# Side-chain swaps in a nanobody against ParA

The target is the plasmid partitioning protein ParA from Pseudomonas.

Target sequence, possibly a single domain of the protein: MDTFLLSGGNVLVRLEPSAGTIFNRNIFAVSMAGEVLWQIDESSHGTQADKPFMSLYRDENDQVVVGCWNGVTYAVDVENGKIRVIQFDR

Starting nanobody, numbered sequentially along the chain: QVQLQESGGGLVQAGGSLRLSCTTSGRTSSIIDLSWFRQAPGEEREFVGAIIWSSGSTDYADSVKGRFTISRDNAKNTFYLQMNSLKTEDTAVYYCAALSLRDPRRTPFELYWGQGTQVTVSS

Modelled complex:
Amino acid sequence: MDTFLLSGGNVLVRLEPSAGTIFNRNIFAVSMAGEVLWQIDESSHGTQADKPFMSLYRDENDQVVVGCWNGVTYAVDVENGKIRVIQFDR
Amino acid sequence: QVQLQESGGGLVQAGGSLRLSCTTSGRTSSIIDLSWFRQAPGEEREFVGAIIWSSGSTDYADSVKGRFTISRDNAKNTFYLQMNSLKTEDTAVYYCAALSLRDPRRTPFELYWGQGTQVTVSS
């Protein structure tokens, strides 16, 4: 599980899927009041059914970045959870 | 379920210091972060600061930065709010809260609250 604070006390949380479950939308933004602000969009890349996000971090440019099990890296818009490809990698 | 109990509130003169404690019990392994809020009469509940359980990273409201510090003692399931350079404007009921995991197949987060502890800063 990865967690870090956003401005104003909101948090971004990546959950580890349970063994034997498919849970690809495994990242949430949660308000100070405990409300889910958004849940990350599922990756549309690749043919795998089981492709959760496996990493969540800030890069050197202070972008919020997620790595997907399908080998694609995305920038995340912290306002809404929309993703855009920034790198294809293995 | 997570239970929270605040302690350490009281009366203190402006410029003084006070340390609040929040003791956690129950399903504490599911805690994501711990936070302090405060509420003065007739006002909305205000964020004071938070600590990420796993990393110890902290964040604070601008109104308390440099004066308040959050720390934890995992051995005692307790986290603290150290309040220095207190002002009369800091007078409020202080609440601790825990953001916790629930069932990941539903709404996976739940926020638990303590009962609150009064802090009164006199001039």

All structures and binding effects described here are computed, and none has been measured.

## I52T

The predicted effect of I52T on binding is about neutral. Ile52, in the binder's CDR2 loop, rests against Thr3 and Leu5 on a target strand, while the smaller, more polar threonine reaches only Leu5.

Nearby, binder Ser54 gains a hydrogen bond to target Thr3, binder Asp59 trades its Leu5 contact for a hydrogen bond to the backbone of target Gly8, and binder Ile32 meets target Val13. These gains may offset the lost packing. The starting design remains the incumbent, the best design so far.

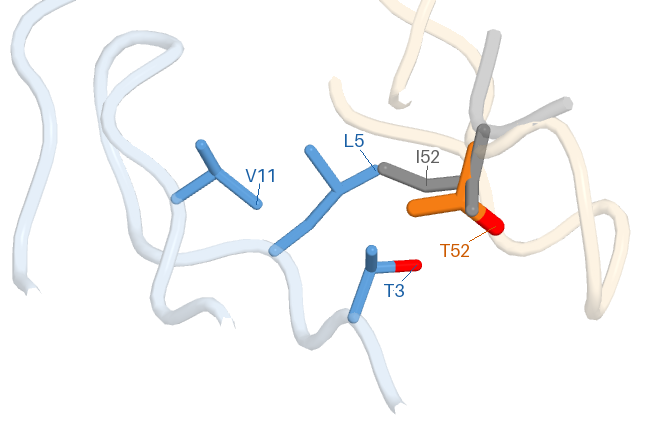
I52T beside target Thr3, Leu5 and Val11, with the old side chain in gray, the new one in orange and target residues in blue. Only one of the repeated predictions is pictured each time, with dashes for its possible hydrogen bonds; the description keeps to bonds found in a majority of the models.

## L111D

Scoring L111D suggests poorer binding to the target. Leu111, in the binder's CDR3, lies against Ala33 and Gly34 of a target loop. The mutant cannot be placed reliably, so its contacts are unknown. A plausible cost is that aspartate must shed water beside residues that offer no countercharge.

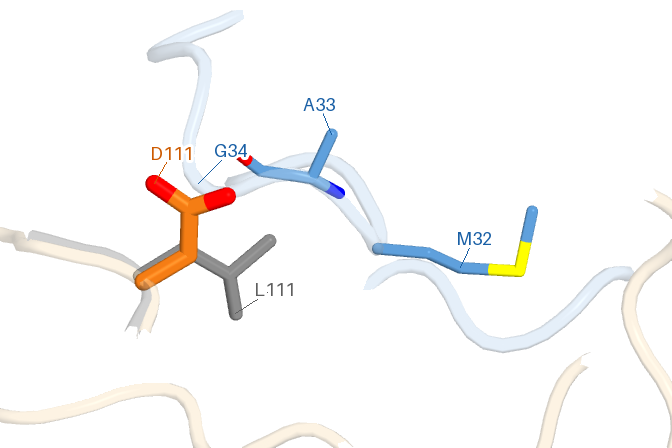
L111D beside target Met32, Ala33 and Gly34.

## L111G

Grafting L111G onto the incumbent improves its predicted grip on the target. Leucine's packing against target Ala33 and Gly34 gives way to a hydrogen bond between the backbones of Gly111 and target Ala33. Binder Asp33, Ser35 and Leu99 all come to rest on target Met32, although binder Leu101 leaves target Leu15.

Removing the side chain probably lets the main chains approach and seats the target loop more closely. L111G is carried forward.

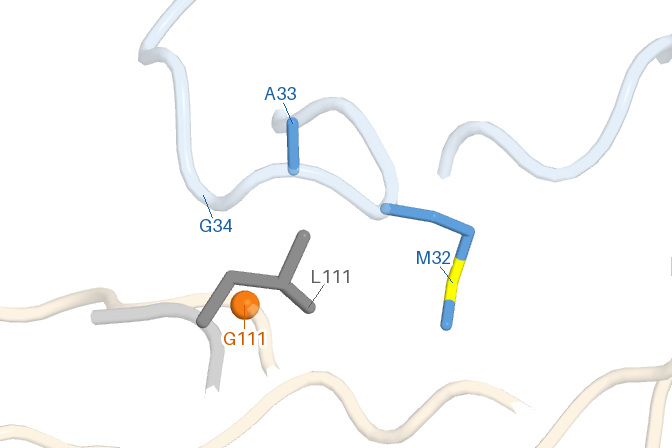
L111G beside target Met32, Ala33 and Gly34.

## F109V

F109V enters as a large predicted regression from the incumbent. Phe109 of CDR3 spreads across a mostly hydrophobic target patch made of Val13, Phe28, Val30, Gly34 and Val36. No dependable model of the mutant complex emerges. Valine is also nonpolar, but it is presumably too short to cover the surface that the ring spans.

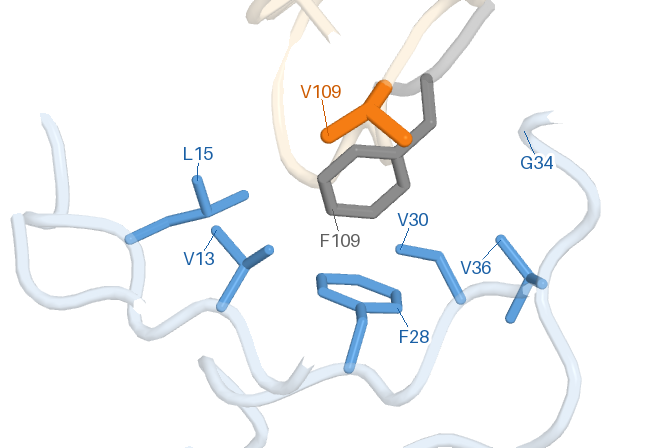
F109V with target Val13, Leu15, Phe28, Val30, Gly34 and Val36.

## I52Y

I52Y is predicted to weaken binding. The binder's isoleucine fits against target Thr3 and Leu5, whereas the tyrosine mutant's position on the target is uncertain. The long aromatic side chain may be awkward to accommodate beside this strand, where the compact threonine is tolerated.

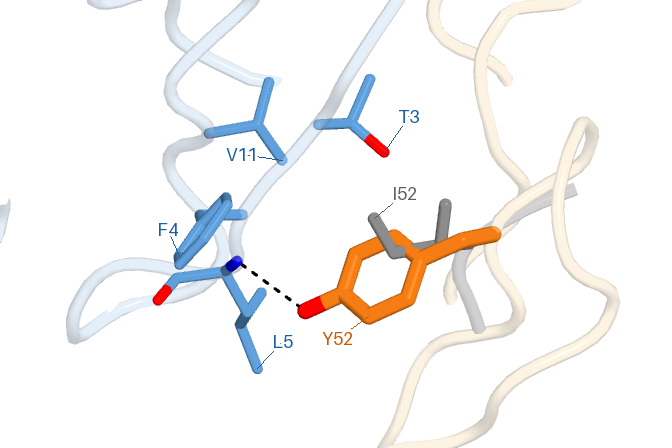
I52Y with target Thr3, Phe4, Leu5 and Val11.

## L99Y

Consider L99Y. Relative to the incumbent, the computed affinity is sharply lowered. Leu99 of CDR3 nestles among target Val11, Val30 and Met32, a nonpolar setting well suited to leucine. The mutant has no trustworthy bound arrangement, so the cause can only be inferred: a rigid ring may crowd the site, and its hydroxyl may lack a partner.

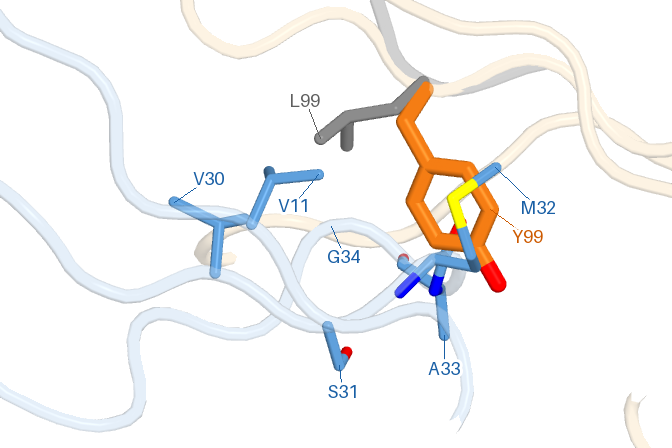
L99Y, laid onto the earlier design's pose, with target Val11, Val30, Ser31, Met32, Ala33 and Gly34.

## S35Y and T58M

The modelled effect of S35Y with T58M is detrimental. Ser35 of CDR1 sits against target Met32, while Thr58 of CDR2 only grazes target Leu5. Neither new side chain can be located with confidence. Crowding of Met32 by tyrosine is a reasonable guess, but the two swaps are not tested separately.

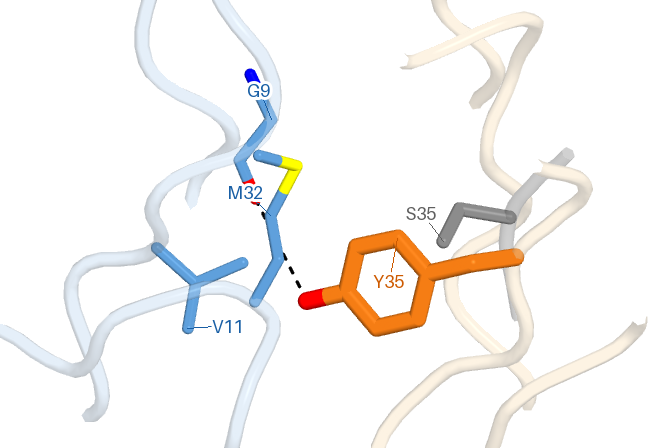
S35Y with target Gly9, Val11 and Met32.

## D33A

Scoring D33A suggests better binding to the target. This CDR1 position leans on target Met32 both before and after the swap, so the contacts alone do not explain the gain. Alanine may be the better neighbor because it spares the binder from holding a charged carboxylate against a nonpolar methionine. D33A joins L111G in the incumbent.

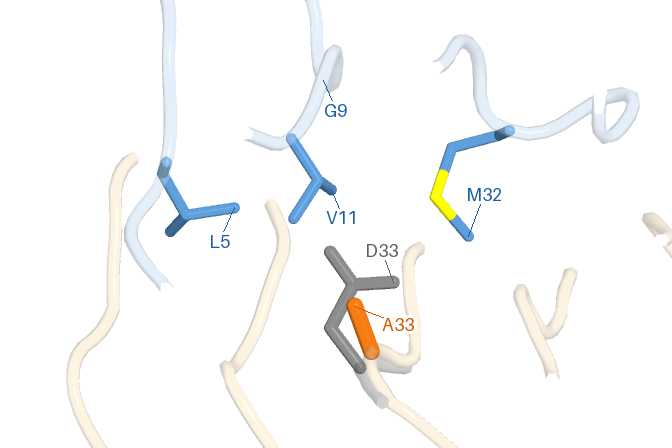
D33A with target Leu5, Gly9, Val11 and Met32.

## T58D and G111Y

Grafting T58D and G111Y onto the incumbent loosens its modelled grip. Binder position 58 stays at the margin of target Leu5. Tyr111 lies across target Met32, Ala33 and Gly34, but without glycine's backbone hydrogen bond.

Although binder Ile32 gains target Val13, binder Ser35 and Leu99 lose Met32, and binder Phe109 loses Gly34. The pattern suggests that the ring props the interface apart, though a cost from T58D cannot be excluded.

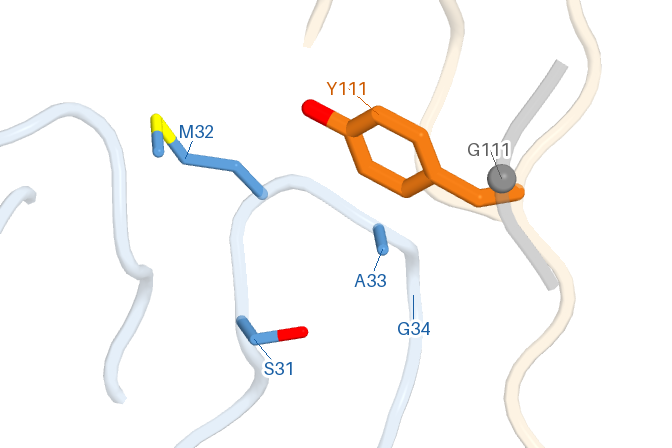
G111Y with target Ser31, Met32, Ala33 and Gly34.

## R102P, R105K, P108I and E110S

The mutant combining R102P, R105K, P108I and E110S enters as a predicted improvement on the incumbent. None of these CDR3 positions engages the target firmly. Positions 102 and 108 have no lasting contact before or after, Lys105 newly brushes target Ser18, and Ser110 skims target Ala33 and Gly34 just as glutamate does.

The unchanged binder Thr107, however, settles against target Leu15, Phe23 and Phe28, while binder Ile32 slips from target Thr3. The benefit may therefore come from reshaping CDR3, with no single swap identifiable as the cause. All four are carried forward.

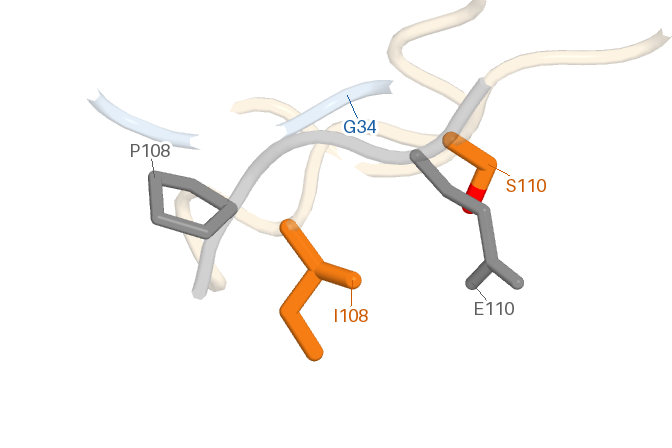
E110S and P108I with target Gly34.

## S29F, S54R, T107P and G111N

Together, S29F, S54R, T107P and G111N are predicted to weaken binding greatly. Position 29 of CDR1 remains unengaged, and Arg54 of CDR2 just reaches target Met1. In CDR3, Pro107 gives up threonine's contacts with target Leu15, Phe23 and Phe28.

Gly111 only skirts the target in this incumbent, whereas Asn111 hydrogen-bonds to the backbone of target Met32 and touches target Ala33. That methionine also gains binder Ala33 as a neighbor and loses binder Trp113. The CDR3 swaps are the likeliest culprits, but their shares are unresolved.

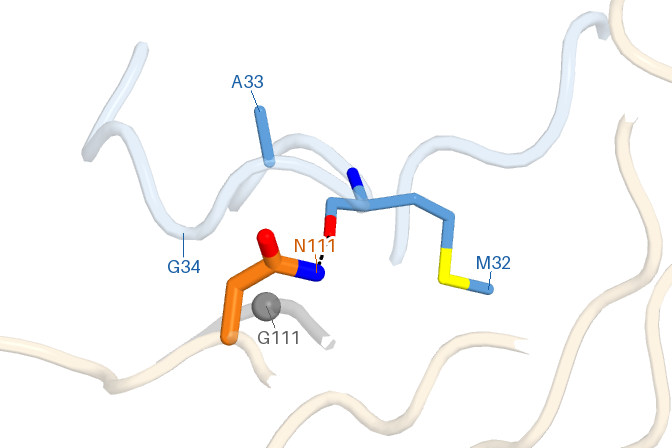
G111N with target Met32, Ala33 and Gly34.

## I32V and A50I

Consider I32V with A50I. The expected affinity is neither appreciably raised nor lowered. In CDR1, Val32 rests on target Thr3, where isoleucine makes only glancing contact with Met1, Thr3 and Val13. In CDR2, Ile50 keeps alanine's contact with target Leu5 and extends to Gly9 and Met32.

Binder Ala33 gains target Met32, but binder Leu99 loses target Val11. Extra packing evidently need not yield a net benefit, and the incumbent stands.

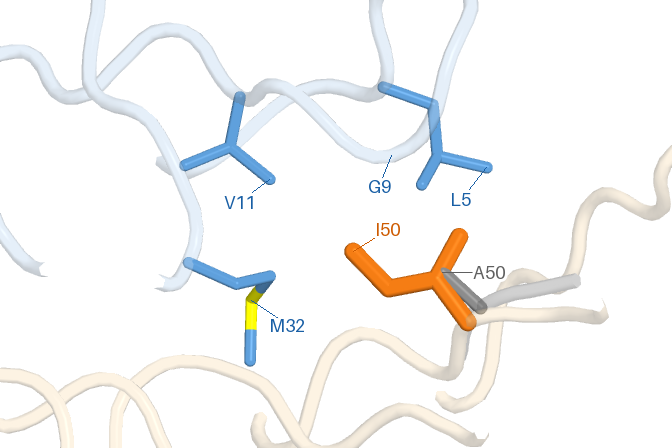
A50I with target Leu5, Gly9, Val11 and Met32.

## I52Y in a later background

The computed effect of I52Y on the present incumbent is again detrimental. This time the binder's tyrosine can be placed: it touches target Phe4 and hydrogen-bonds to the backbone of Phe4 and Leu5, giving up isoleucine's packing against Thr3 and Leu5. Such bonds must compete with water, and here they seem not to repay the lost fit.

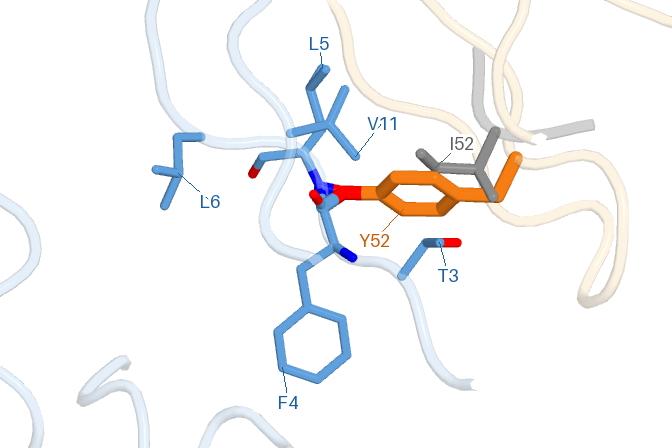
I52Y with target Thr3, Phe4, Leu5, Leu6 and Val11.

## T58Y and G111M

Scoring T58Y with G111M suggests much poorer binding. Binder Tyr58, like threonine, hardly meets target Leu5. Met111 presses on target Met32 and Ala33, which glycine only brushes. Binder Leu101 gains target Met1, but binder Ser35 loses Met32, and binder Thr107 loses target Leu15 and Phe23. A side chain at 111 again appears to cost contacts elsewhere, although T58Y may contribute.

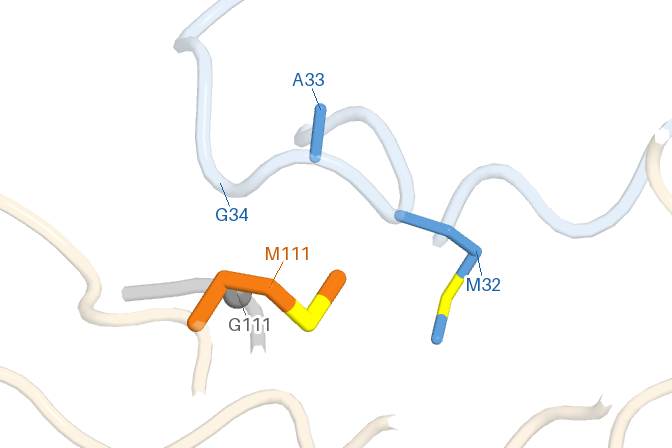
G111M with target Met32, Ala33 and Gly34.

## F109D

Grafting F109D onto the incumbent severely loosens its predicted grip. The ring's contacts with target Val13, Phe28, Val30, Gly34 and Val36 vanish, and aspartate finds no stable partner. Binder Thr107 also loses target Leu15 and Phe23, and binder Trp113 loses target Met32.

New contacts from binder Leu101 to target Met1 and Leu15, and from binder Ile108 to target Val30, do not compensate. Taken with F109V, this suggests that the patch needs a side chain both large and nonpolar.

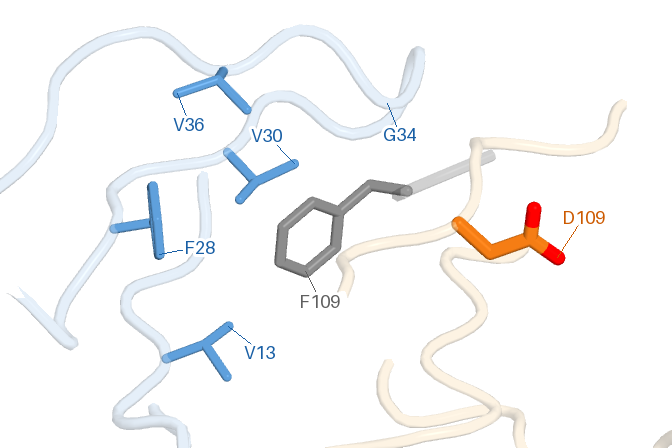
F109D with target Val13, Phe28, Val30, Gly34 and Val36.

## K105R and I108P

K105R with I108P enters as a computed improvement on the incumbent. Both swaps restore starting residues in CDR3. Arg105 lies against target Glu16, replacing lysine's faint touch on Ser18, while position 108 still has no persistent partner.

Binder Pro104 now meets target Met1 and forms a main-chain hydrogen bond with Glu16, and binder Leu101 gains target Leu15. In exchange, binder Thr107 releases target Leu15 and Phe23, and binder Phe109 releases target Val36. Arginine's broad, positive end may suit the glutamate, and proline may stiffen the loop. Both swaps are carried forward.

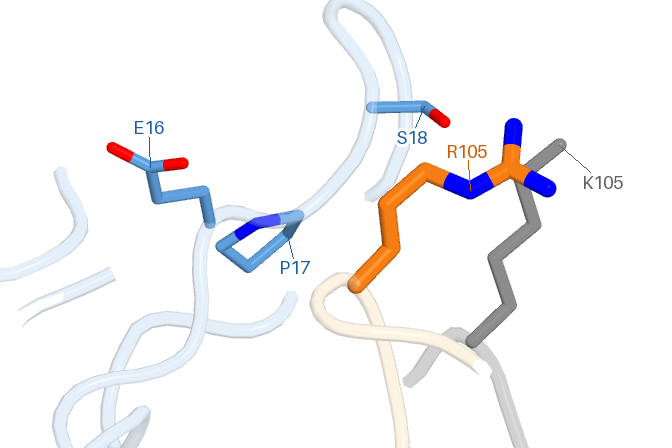
K105R with target Glu16, Pro17 and Ser18.

## S35T and G111D

S35T with G111D is expected to weaken binding greatly. Binder Thr35 preserves serine's contact with target Met32. Asp111 touches target Ala33 but forfeits the backbone hydrogen bond to it, and binder Phe109 loses target Gly34. An unpaired charge at this close approach is a likely cost, consistent with L111D, though the added methyl group at 35 may also matter.

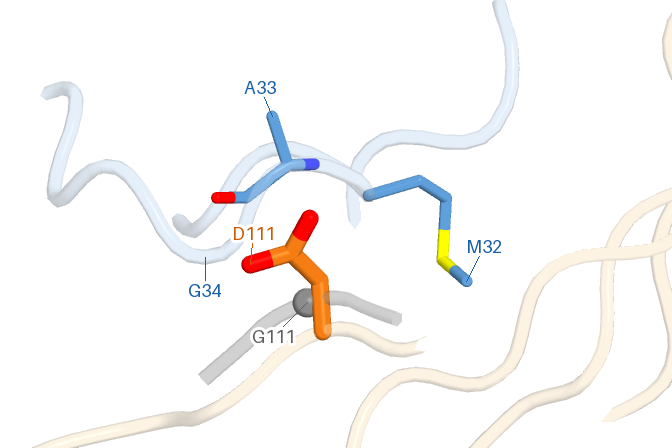
G111D with target Met32, Ala33 and Gly34.

## G111N

Consider G111N alone. Relative to the incumbent, the predicted affinity is lowered. Asparagine replaces the backbone hydrogen bond to target Ala33 with simple packing, and binder Phe109 shifts from target Gly34 to Val36. With no accompanying swap, this mutant indicates that even a modest, uncharged side chain is less favorable here than glycine.

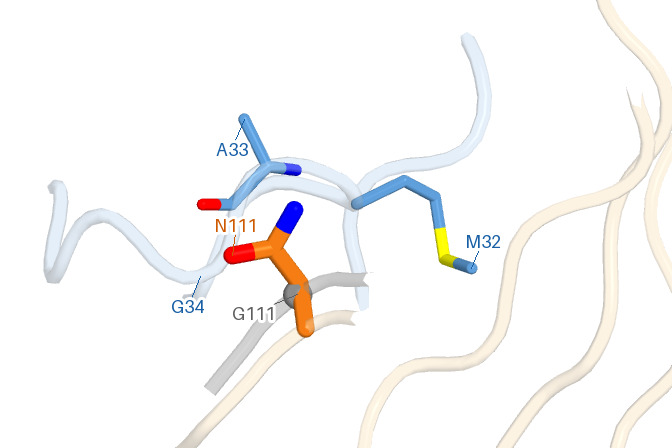
G111N beside target Met32, Ala33 and Gly34.

## R105V

The predicted effect of R105V on binding is strongly detrimental. The binder's valine loses arginine's contact with target Glu16 and merely grazes Ser18. Binder Pro104 loses both target Met1 and its backbone bond to Glu16, while binder Phe109 regains target Val36. The lysine-bearing design also lacks these Pro104 contacts, so arginine may secure this stretch of CDR3 through its shape as well as its charge.

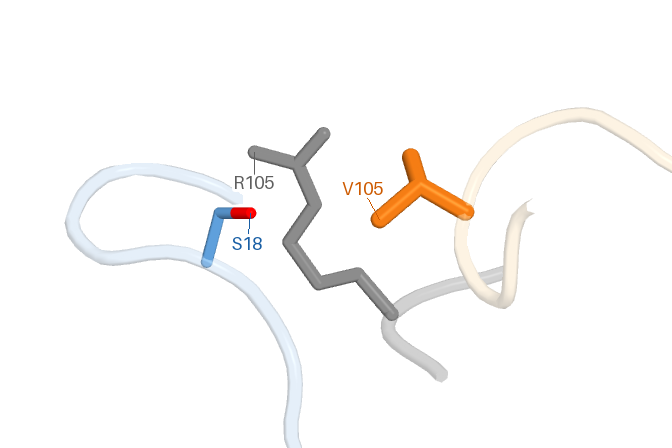
R105V with target Ser18, the old binder laid onto the new pose.

## The resulting design

The best design overall is the incumbent established by K105R and I108P: QVQLQESGGGLVQAGGSLRLSCTTSGRTSSIIALSWFRQAPGEEREFVGAIIWSSGSTDYADSVKGRFTISRDNAKNTFYLQMNSLKTEDTAVYYCAALSLPDPRRTPFSGYWGQGTQVTVSS

It differs from the start by D33A, R102P, E110S and L111G. Its predicted binding is far better, and its interface is modelled with confidence.

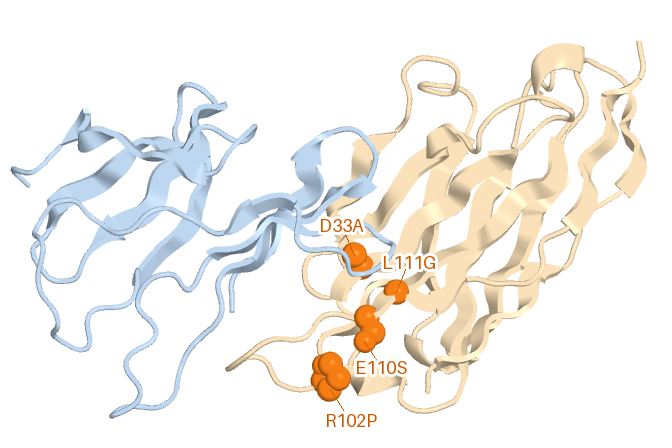
The whole final complex, with the target in pale blue, the binder in pale orange and side chains that differ from the start as orange spheres.

## What ParA wants from a binder

The predictions favor well-fitted nonpolar side chains over the target's strands. These are the binder's large Phe109 ring on target Val13, Phe28 and Val30, its aliphatic Leu99 among target Val11, Val30 and Met32, and its compact Ile52 along target Thr3 to Leu5, where threonine is also tolerated. Framework residues Phe37 and Phe47 of the binder cover target Met32 and Gly8 to Gly9, respectively, though neither is varied.

At the target loop from Met32 to Gly34, the predictions favor small binder residues: alanine at 33, serine at 35 and especially glycine at 111, which allows a backbone hydrogen bond. They also favor binder Arg105 beside target Glu16, with Pro104 bonding through its main chain. Binder Pro102 and Ser110 are supported only as a pair.

The swaps to avoid, by these predictions, put tyrosine at binder position 52 or 99, a small or charged residue at 109, valine at 105, or any of the tested side chains in place of Gly111.